# Side-chain swaps in a minibinder for a DUF2267 protein

The target, a DUF2267 domain-containing protein from Planctomycetota: MTTVHHIDALDTTVQTTHQWLTDICHRMGWTDQHQAYHALRAVLHVLRDRLPVNEAAALGAQLPLLIRGIYYEGWHPAGKPLKFRTKGELLAHLAPEFRNDPSVDLEKVSQAVFDVVATHVSAGEVDSVIRCMPPAIRDLWA

The starting minibinder, 78 residues long: QSELEKAEEIIEEDMEEYKELLREVLEEIFEEEEEEEEDEEEEELYIEIIEIAARAIYQDGRIIKELEEMREEERRRQ

Predicted structure:
């Protein structure tokens, strides 16, 4: 009888969060987990803001607890989804977040984050997210 | 059930998960204080989690209020 031990959910989400950051680092050739964290946050926010509100909430429900907090941070559902339709427009939304690191390949980092999301979220939810995207953006979801 | 209502329910559940996490951490802190007072790294972790949970609860509350306002606006347009 150990209801105090429900902190196991905390251990699980910390472990999963670390795995996400490590995976992003491997995909990008980075060693700095803070760089991966910043990229994850930036890309998730652009994705969140491009989705219809109900789909943004549904995707969030499948994220690990700590990453879900990052994902919802600063979210204003009013006025969403944003209306950009091209890959270049998506990358333009990201560019300000990487202004101090111009060597970062914005398309590659977007693909890396989307790949990690697709690894941890149900196939049905990934399909739903992709269907909400204009065709020009869907190929970021390898 | 409207799509905004579904989104609101999801955010309400997220808020409840953070409240439960906060409750569990506080219970753990009180138990350690009775028996063992001094694991500094563990205390720092618990404080960080309390801050994260409190911020998440505040943000979810704001999102819920915004969703409710959007639902009210949709009703007026009918």

Two binder helices lie across the site. The first meets target Asn54, Ala57 and Ile7, along with a helical stretch from Leu65 to Tyr72. The second touches target Leu10 and Tyr72 and follows the loop from Glu73 to Ala78.

All structures and binding outcomes here are computed predictions, with no experiment behind them. Every swap is made in the binder, and each variant is compared with the parent sequence, the best design up to that point.

## Variant 1: Glu3→Gln and Tyr18→Met

Do these swaps disrupt the binder's association with the target?

Result: No, predicted association is essentially unaffected, and the parent sequence stays.

Gln3 keeps the hydrogen bond to target Asn54, which needs no charge. Met18 still rests against target Leu65 but gives up the tyrosine's hydrogen bonds to the backbone of Leu65 and Gly69, suggesting that they are dispensable here. Binder Tyr46 gains contact with target Leu10.

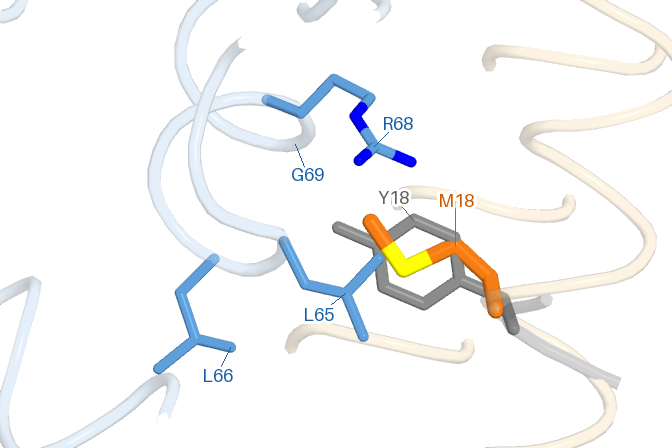
Tyr18→Met near target Leu65, Arg68 and Gly69, with the old side chain gray, the new one orange and target residues blue. Each close-up shows one of several predicted models, with close polar atoms joined by dashes; the discussion ignores those that don't recur across predictions.

## Variant 2: Glu3→Asn and Ile63→Leu

What is the verdict on this pair?

Result: Neutral in the prediction, so neither swap is kept.

The shorter Asn3 touches target Asn54 but loses the hydrogen bond. Leu63 preserves the isoleucine's contacts with target Tyr72 and Trp75 and adds Pro77, while binder Tyr46 again reaches target Leu10. The aromatic patch appears to accept either aliphatic shape.

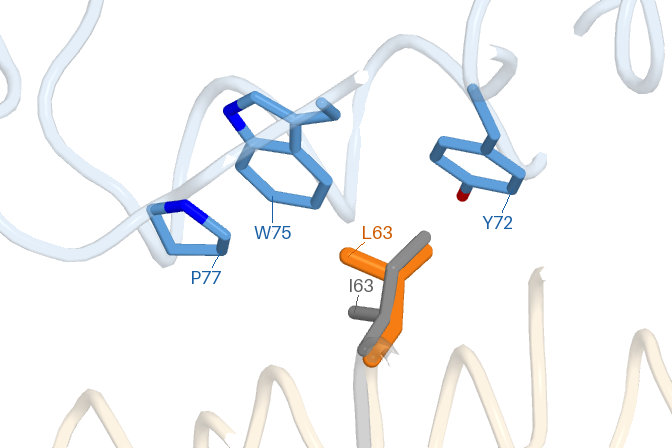
Ile63→Leu beside target Tyr72, Trp75 and Pro77.

## Variant 3: Glu24→Ala and Ile63→Ser

Do these swaps strengthen the binder's hold on the target?

Result: No, predicted binding gets much weaker, and both are dropped.

The variant cannot be placed on the target with confidence. In the parent sequence, Glu24 only grazes target Ile7, whereas Ile63 lies against target Tyr72 and Trp75. A small, polar serine would cover those rings poorly, making it the likelier cause, though neither swap is tested alone.

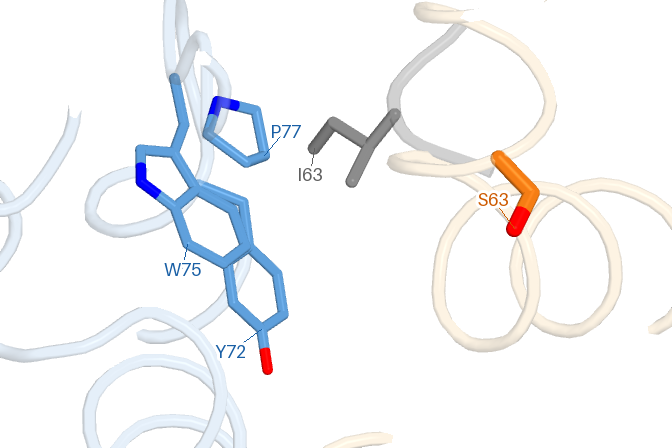
Ile63→Ser laid onto the parent's pose, near target Tyr72, Trp75 and Pro77.

## Variant 4: Glu3→Asn and Glu66→Tyr

Does this pair disrupt association with the target?

Result: Yes, modelled association suffers, and the parent sequence stands.

Glu66 hydrogen-bonds to target His76 and the backbone of Ala78. Tyr66 still touches target His76 and Pro77 but makes neither bond, and binder Arg62 loses its bond to the target's Trp75 backbone. Asn3 behaves as in variant 2, where it is tolerated, so the thinner polar network at the loop probably explains the decline.

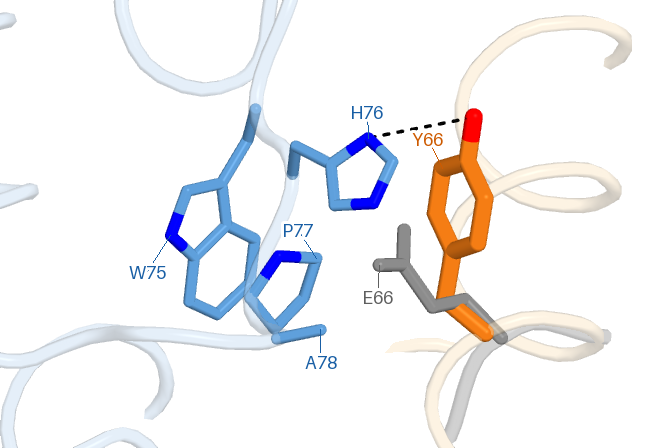
Glu66→Tyr against the target loop from Trp75 to Ala78.

## Variant 5: Asp14→Asn and Tyr18→Phe

What is the verdict on these swaps?

Result: Strongly detrimental to predicted binding, so neither is carried forward.

No reliable bound arrangement emerges. Asp14 lies against target Arg68 and Tyr72 and forms a salt bridge with the arginine, which neutral asparagine cannot do. Phe18 lacks the hydroxyl that bonds to the target backbone at Leu65 and Gly69. Either swap could be responsible.

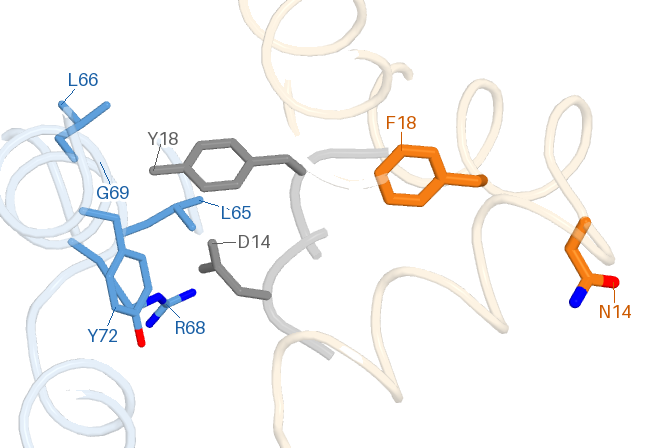
Asp14→Asn and Tyr18→Phe laid onto the parent's pose, near target Leu65, Arg68, Gly69 and Tyr72.

## Variant 6: Leu4→Ala and Glu24→Arg

Does this pair tighten the binder's grip?

Result: No, computed binding is far weaker, and the pair is discarded.

Leu4 only brushes target Val53, as Glu24 does target Ile7, yet the variant has no dependable placement. Such light contacts do not explain so large a loss.

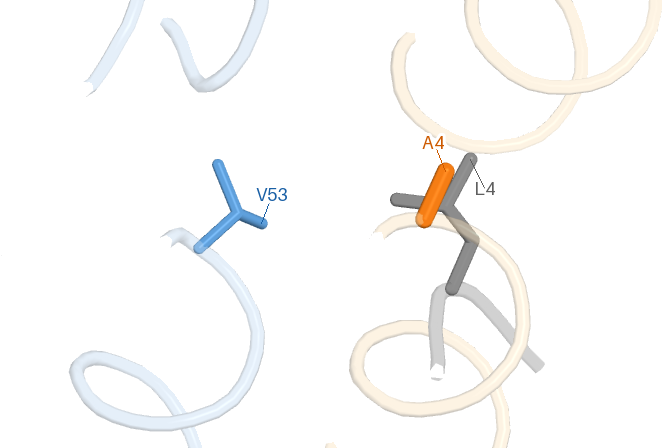
Leu4→Ala near target Val53.

## Variant 7: Leu21→Glu and Leu67→Phe

Do these swaps disrupt the association?

Result: Yes, predicted association is severely disrupted, and the parent sequence remains.

Leu21 sits at the edge of target Leu10 and Leu65, and Leu67 rests on target Pro77. Glutamate would bring a charge near nonpolar surface, and phenylalanine might crowd the proline. Both ideas are inferences, since the variant's position on the target is uncertain.

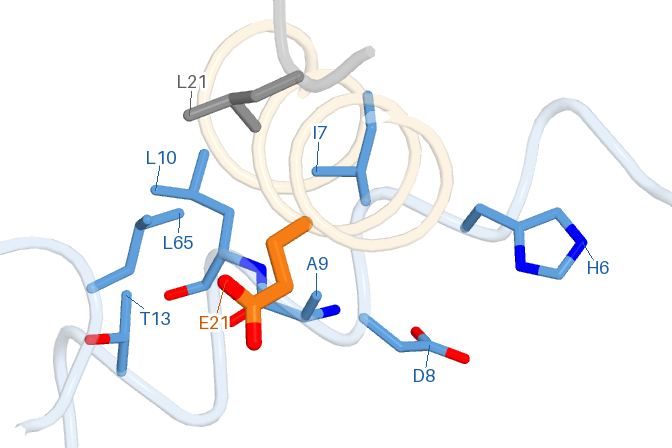
Leu21→Glu laid onto the parent's pose, near target Ile7, Leu10 and Leu65.

## Variant 8: Glu28→Arg and Ile52→Phe

What is the verdict on this combination?

Result: Beneficial in the prediction, and both swaps enter the parent sequence.

Ile52 scarcely reaches target Leu66, while the larger Phe52 lies against both Leu66 and Gly69. Glycine has no side chain, so it plausibly leaves room for a ring. Arg28 keeps the glutamate's contact with target Ile7, and its positive charge may suit a helix bearing target Asp8 and Asp11. The credit cannot be divided between the two.

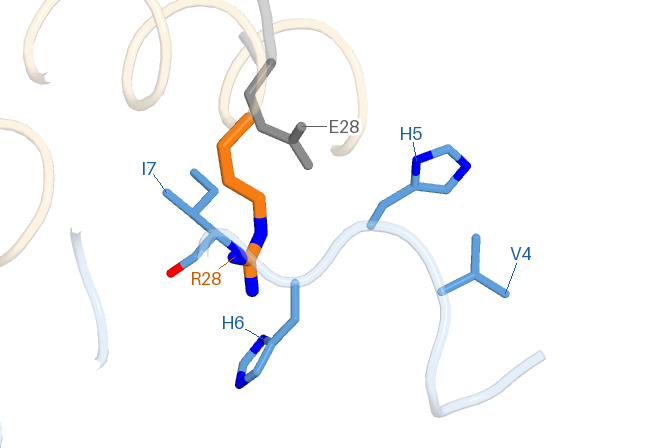
Glu28→Arg beside target Val4, His5, His6 and Ile7.

## Variant 9: Ile11→Val and Tyr18→Phe

Do these swaps strengthen the hold on the target?

Result: No, binding is predicted to weaken sharply, and neither is kept.

Each swap removes just one heavy atom, yet no trustworthy complex results. Valine may cover target Tyr72 less well than Ile11 does, and Phe18 again puts a wholly nonpolar ring beside the target backbone at Leu65 and Gly69.

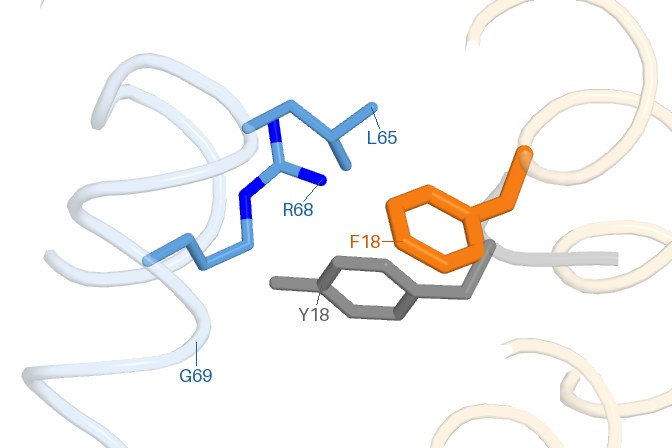
Tyr18→Phe laid onto the parent's pose, near target Leu65, Arg68 and Gly69.

## Variant 10: Lys6→Gln and Ile47→Lys

Does this pair disrupt the binder's association?

Result: No, modelled association is about the same, and the parent sequence is unchanged.

Neither position makes lasting contact with the target before or after, which probably explains the tolerance. Binder Glu3 loses its hydrogen bond to target Asn54 at no evident cost.

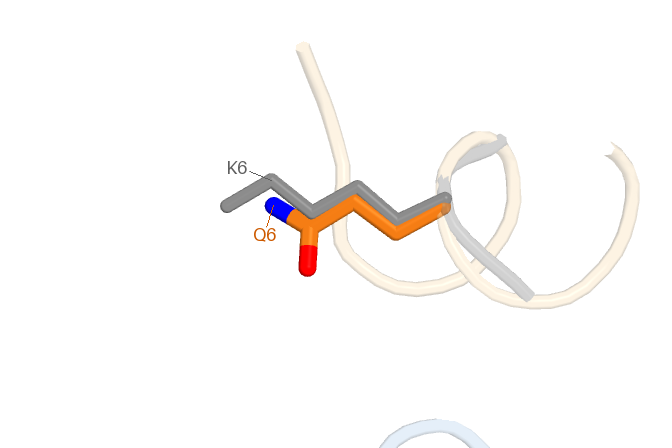
Lys6→Gln, with no target residue close enough to be drawn.

## Variant 11: Glu3→Pro and Lys6→Gln

What is the verdict on these two swaps?

Result: Neutral for predicted binding, so they are not adopted.

Pro3 touches target Asn54 without the glutamate's hydrogen bond. Gln6 now grazes the same residue, and binder Ala7 gains contact with target Val53. Proline usually disturbs helices but is often accepted in the first turn, as it seems to be here.

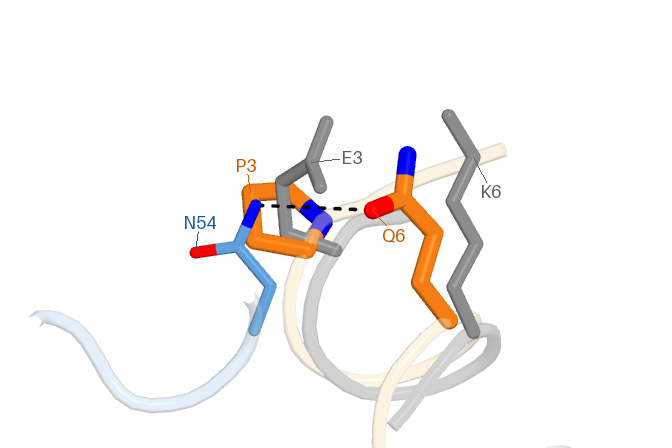
Glu3→Pro and Lys6→Gln near target Asn54.

## Variant 12: Glu3→Pro and Tyr18→Phe

Does this combination strengthen binding?

Result: No, predicted binding gets much weaker, and the parent sequence stays.

Pro3 and Phe18 still touch target Asn54 and Leu65 respectively, but both positions lose their hydrogen bonds. Farther away, binder Glu66 lets go of target Ala78. Since Pro3 is tolerated in variant 11, suspicion falls on Phe18. Its missing bonds cannot be the whole reason, because Met18 also lacks them. Perhaps flexible methionine adjusts to the target backbone where a rigid, nonpolar ring cannot.

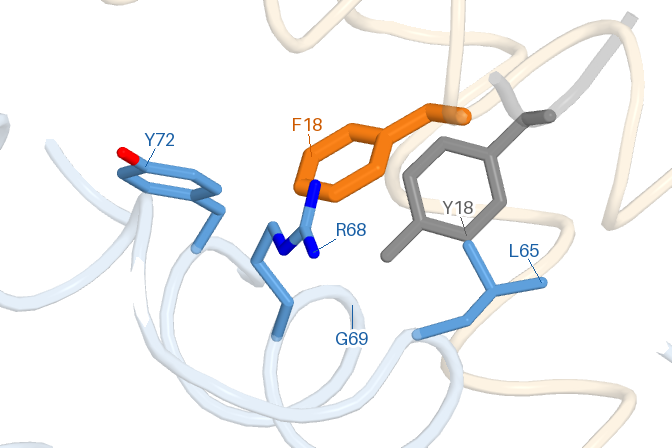
Tyr18→Phe beside target Leu65, Arg68, Gly69 and Tyr72.

## Variant 13: Glu17→Arg and Leu67→Asn

Do these swaps disrupt association with the target?

Result: Yes, computed association is badly disrupted, and both are dropped.

Arg17 replaces a salt-bridge partner of target Arg68 with a like charge, and Asn67 puts a polar amide where leucine covers target Pro77. Repulsion and lost nonpolar contact are both plausible, but the binder's placement is too uncertain to show either.

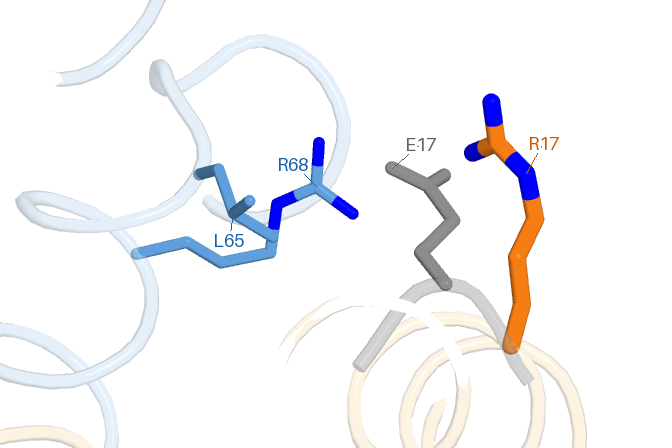
Glu17→Arg near target Leu65 and Arg68.

## Variant 14: Arg28→Lys and Leu67→Lys

What is the verdict on the two lysines?

Result: Highly detrimental in the prediction, so neither is kept.

No convincing bound structure is found. Lys28 retains the arginine's charge beside target Ile7, while Lys67 brings a new charge to the nonpolar contact with target Pro77. All three variants that replace Leu67 fare much worse, which suggests that it matters, although each carries a second swap.

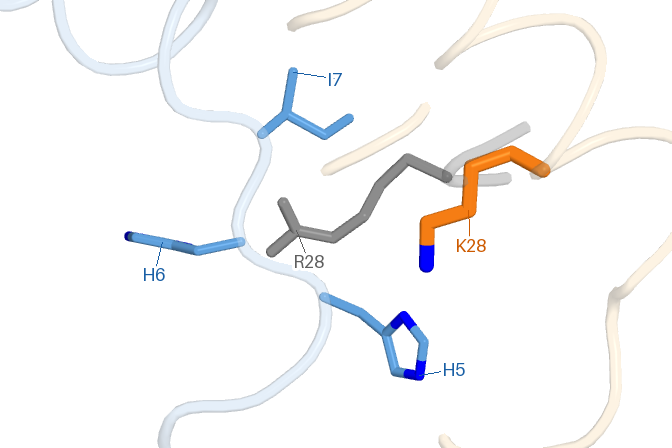
Arg28→Lys laid onto the parent's pose, near target His5, His6 and Ile7.

## Variant 15: Tyr18→His and Glu24→Ser

Does this pair strengthen the binder's hold?

Result: Yes, it strengthens predicted binding, and both swaps join the parent sequence.

His18 keeps the contact with target Leu65 and the hydrogen bond to its backbone, giving up the bond to Gly69. Like tyrosine, and unlike phenylalanine, it offers a ring with a hydrogen-bond donor. Glu24, which by now rests on target Ile7, gives way to a small serine that meets target His6. Either change, or both, may supply the gain.

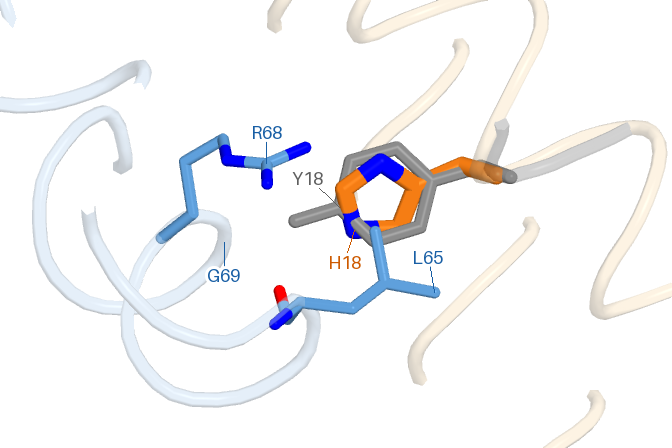
Tyr18→His beside target Leu65, Arg68 and Gly69.

## Variant 16: Ile11→Val and Glu66→Leu

Does this combination disrupt the association?

Result: Yes, predicted association weakens, and the parent sequence stands.

Ile11 now spans target Tyr72 and Trp75, but the shorter valine reaches only Tyr72. Leu66 touches target His76 and Pro77 but cannot make the glutamate's bonds to His76 and Ala78, and binder Arg62 also loses hold of His76. As in variant 4, nonpolar contact seems a poor substitute for hydrogen bonds at this loop, though Val11 may share the blame.

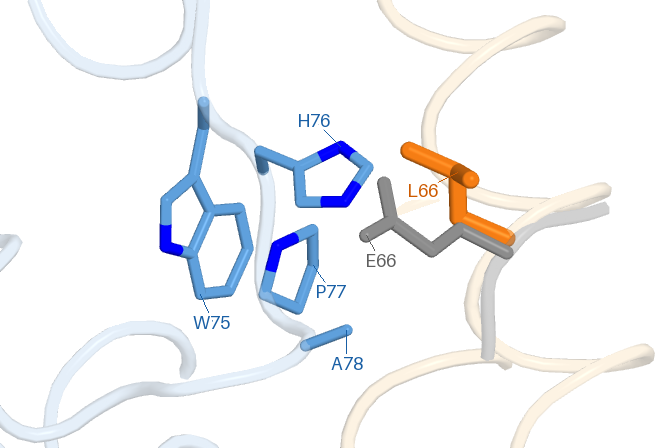
Glu66→Leu against the target loop from Trp75 to Ala78.

## Variant 17: Leu21→Gly and Glu66→Gln

What is the verdict on this pair?

Result: Very detrimental to modelled binding, so it is discarded.

The variant cannot be positioned reliably. Glycine removes the side chain that now lies against target Leu65 and may loosen the binder's first helix. Gln66 can still form hydrogen bonds, but without a charge it may be a poorer partner for target His76 and the Ala78 backbone.

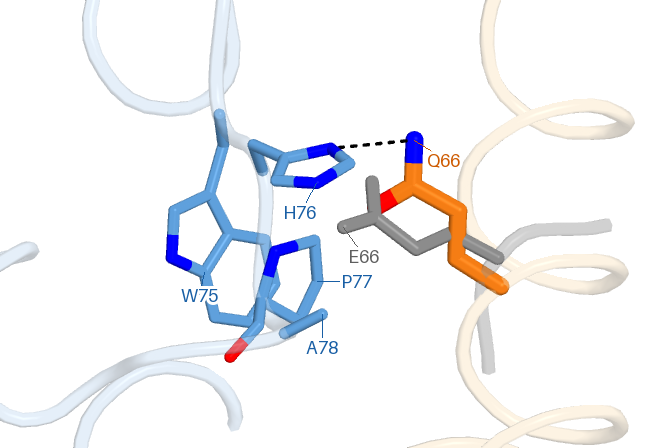
Glu66→Gln near target Trp75, His76, Pro77 and Ala78.

## Variant 18: Asp14→Thr and Gln59→Val

Do these swaps tighten the hold on the target?

Result: No, binding is expected to be far weaker, and neither is carried forward.

Threonine cannot replace the salt bridge from Asp14 to target Arg68. Gln59 lies along target Glu73 and bonds to the Gly74 backbone, a bond that valine's side chain cannot make. Both new residues are also β-branched, which tends to destabilize helices. With the bound structure in doubt, these remain possible causes.

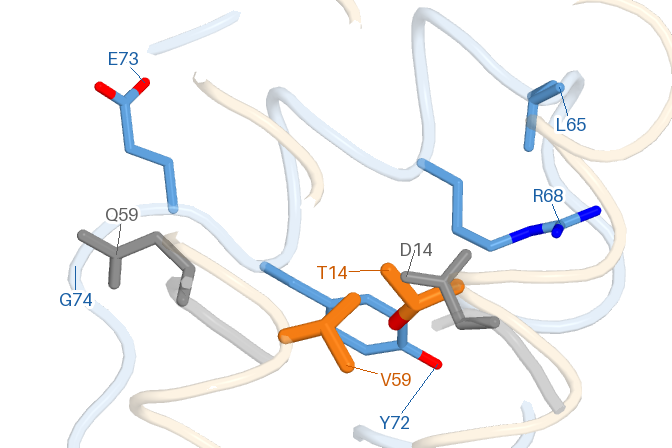
Asp14→Thr and Gln59→Val laid onto the parent's pose, near target Arg68, Tyr72, Glu73 and Gly74.

## Variant 19: Glu3→Pro and His18→Phe

Does this pair disrupt association with the target?

Result: Yes, predicted association is greatly disrupted, and the parent sequence remains.

The swaps remove the groups that hydrogen-bond to target Asn54 and the Leu65 backbone, and no credible placement emerges. Given the earlier tolerance of Pro3, Phe18 is again the likelier cause.

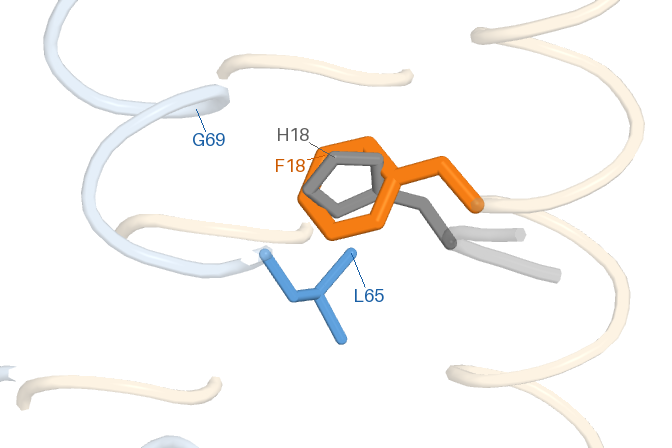
His18→Phe near target Leu65 and Gly69.

## The final design and what the target wants

The best design overall is variant 15, which carries Tyr18→His, Glu24→Ser, Glu28→Arg and Ile52→Phe: QSELEKAEEIIEEDMEEHKELLRSVLERIFEEEEEEEEDEEEEELYIEIIEFAARAIYQDGRIIKELEEMREEERRRQ

Its interface is confidently predicted and ranks above the starting one. In this model, binder Arg28 lies along target Ile7 and Leu10 and forms a salt bridge with Asp11, while binder Phe52 covers target Leu66, Gly69 and Ile70.

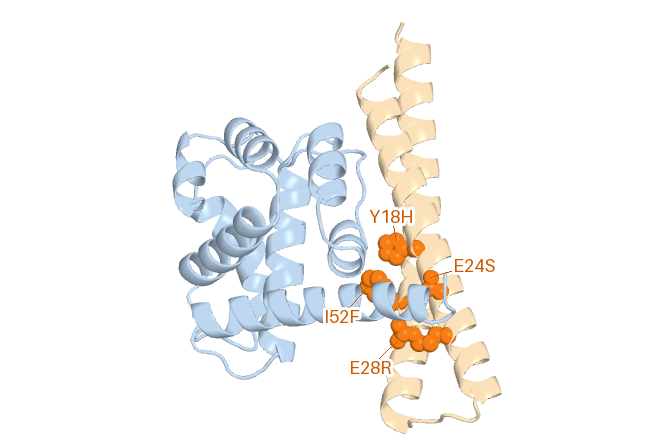
The final complex, with the target pale blue, the binder pale orange and the side chains that differ from the start as orange spheres.

The predictions favor nonpolar cover across the site: binder Ile11 and an isoleucine or leucine at 63 over target Tyr72 and Trp75, Leu21 against target Leu65, and Leu67 on target Pro77. They also favor Phe52 together with Arg28, and His18 together with Ser24. At position 18, a ring that can donate a hydrogen bond to the target backbone does well, and methionine appears tolerable.

Among polar contacts, they favor acidic Asp14 and Glu17 facing target Arg68, and binder Gln59, Arg62 and Glu66 bonding to the target loop. Binder positions 3, 6 and 47 look permissive.

The predictions argue against phenylalanine at 18, serine at 63, losing the negative charge at 14, 17 or 66, and replacing the leucines at 21 and 67. Because every variant carries two swaps, each of these single-position lessons is an inference, firmest where it recurs with different partners.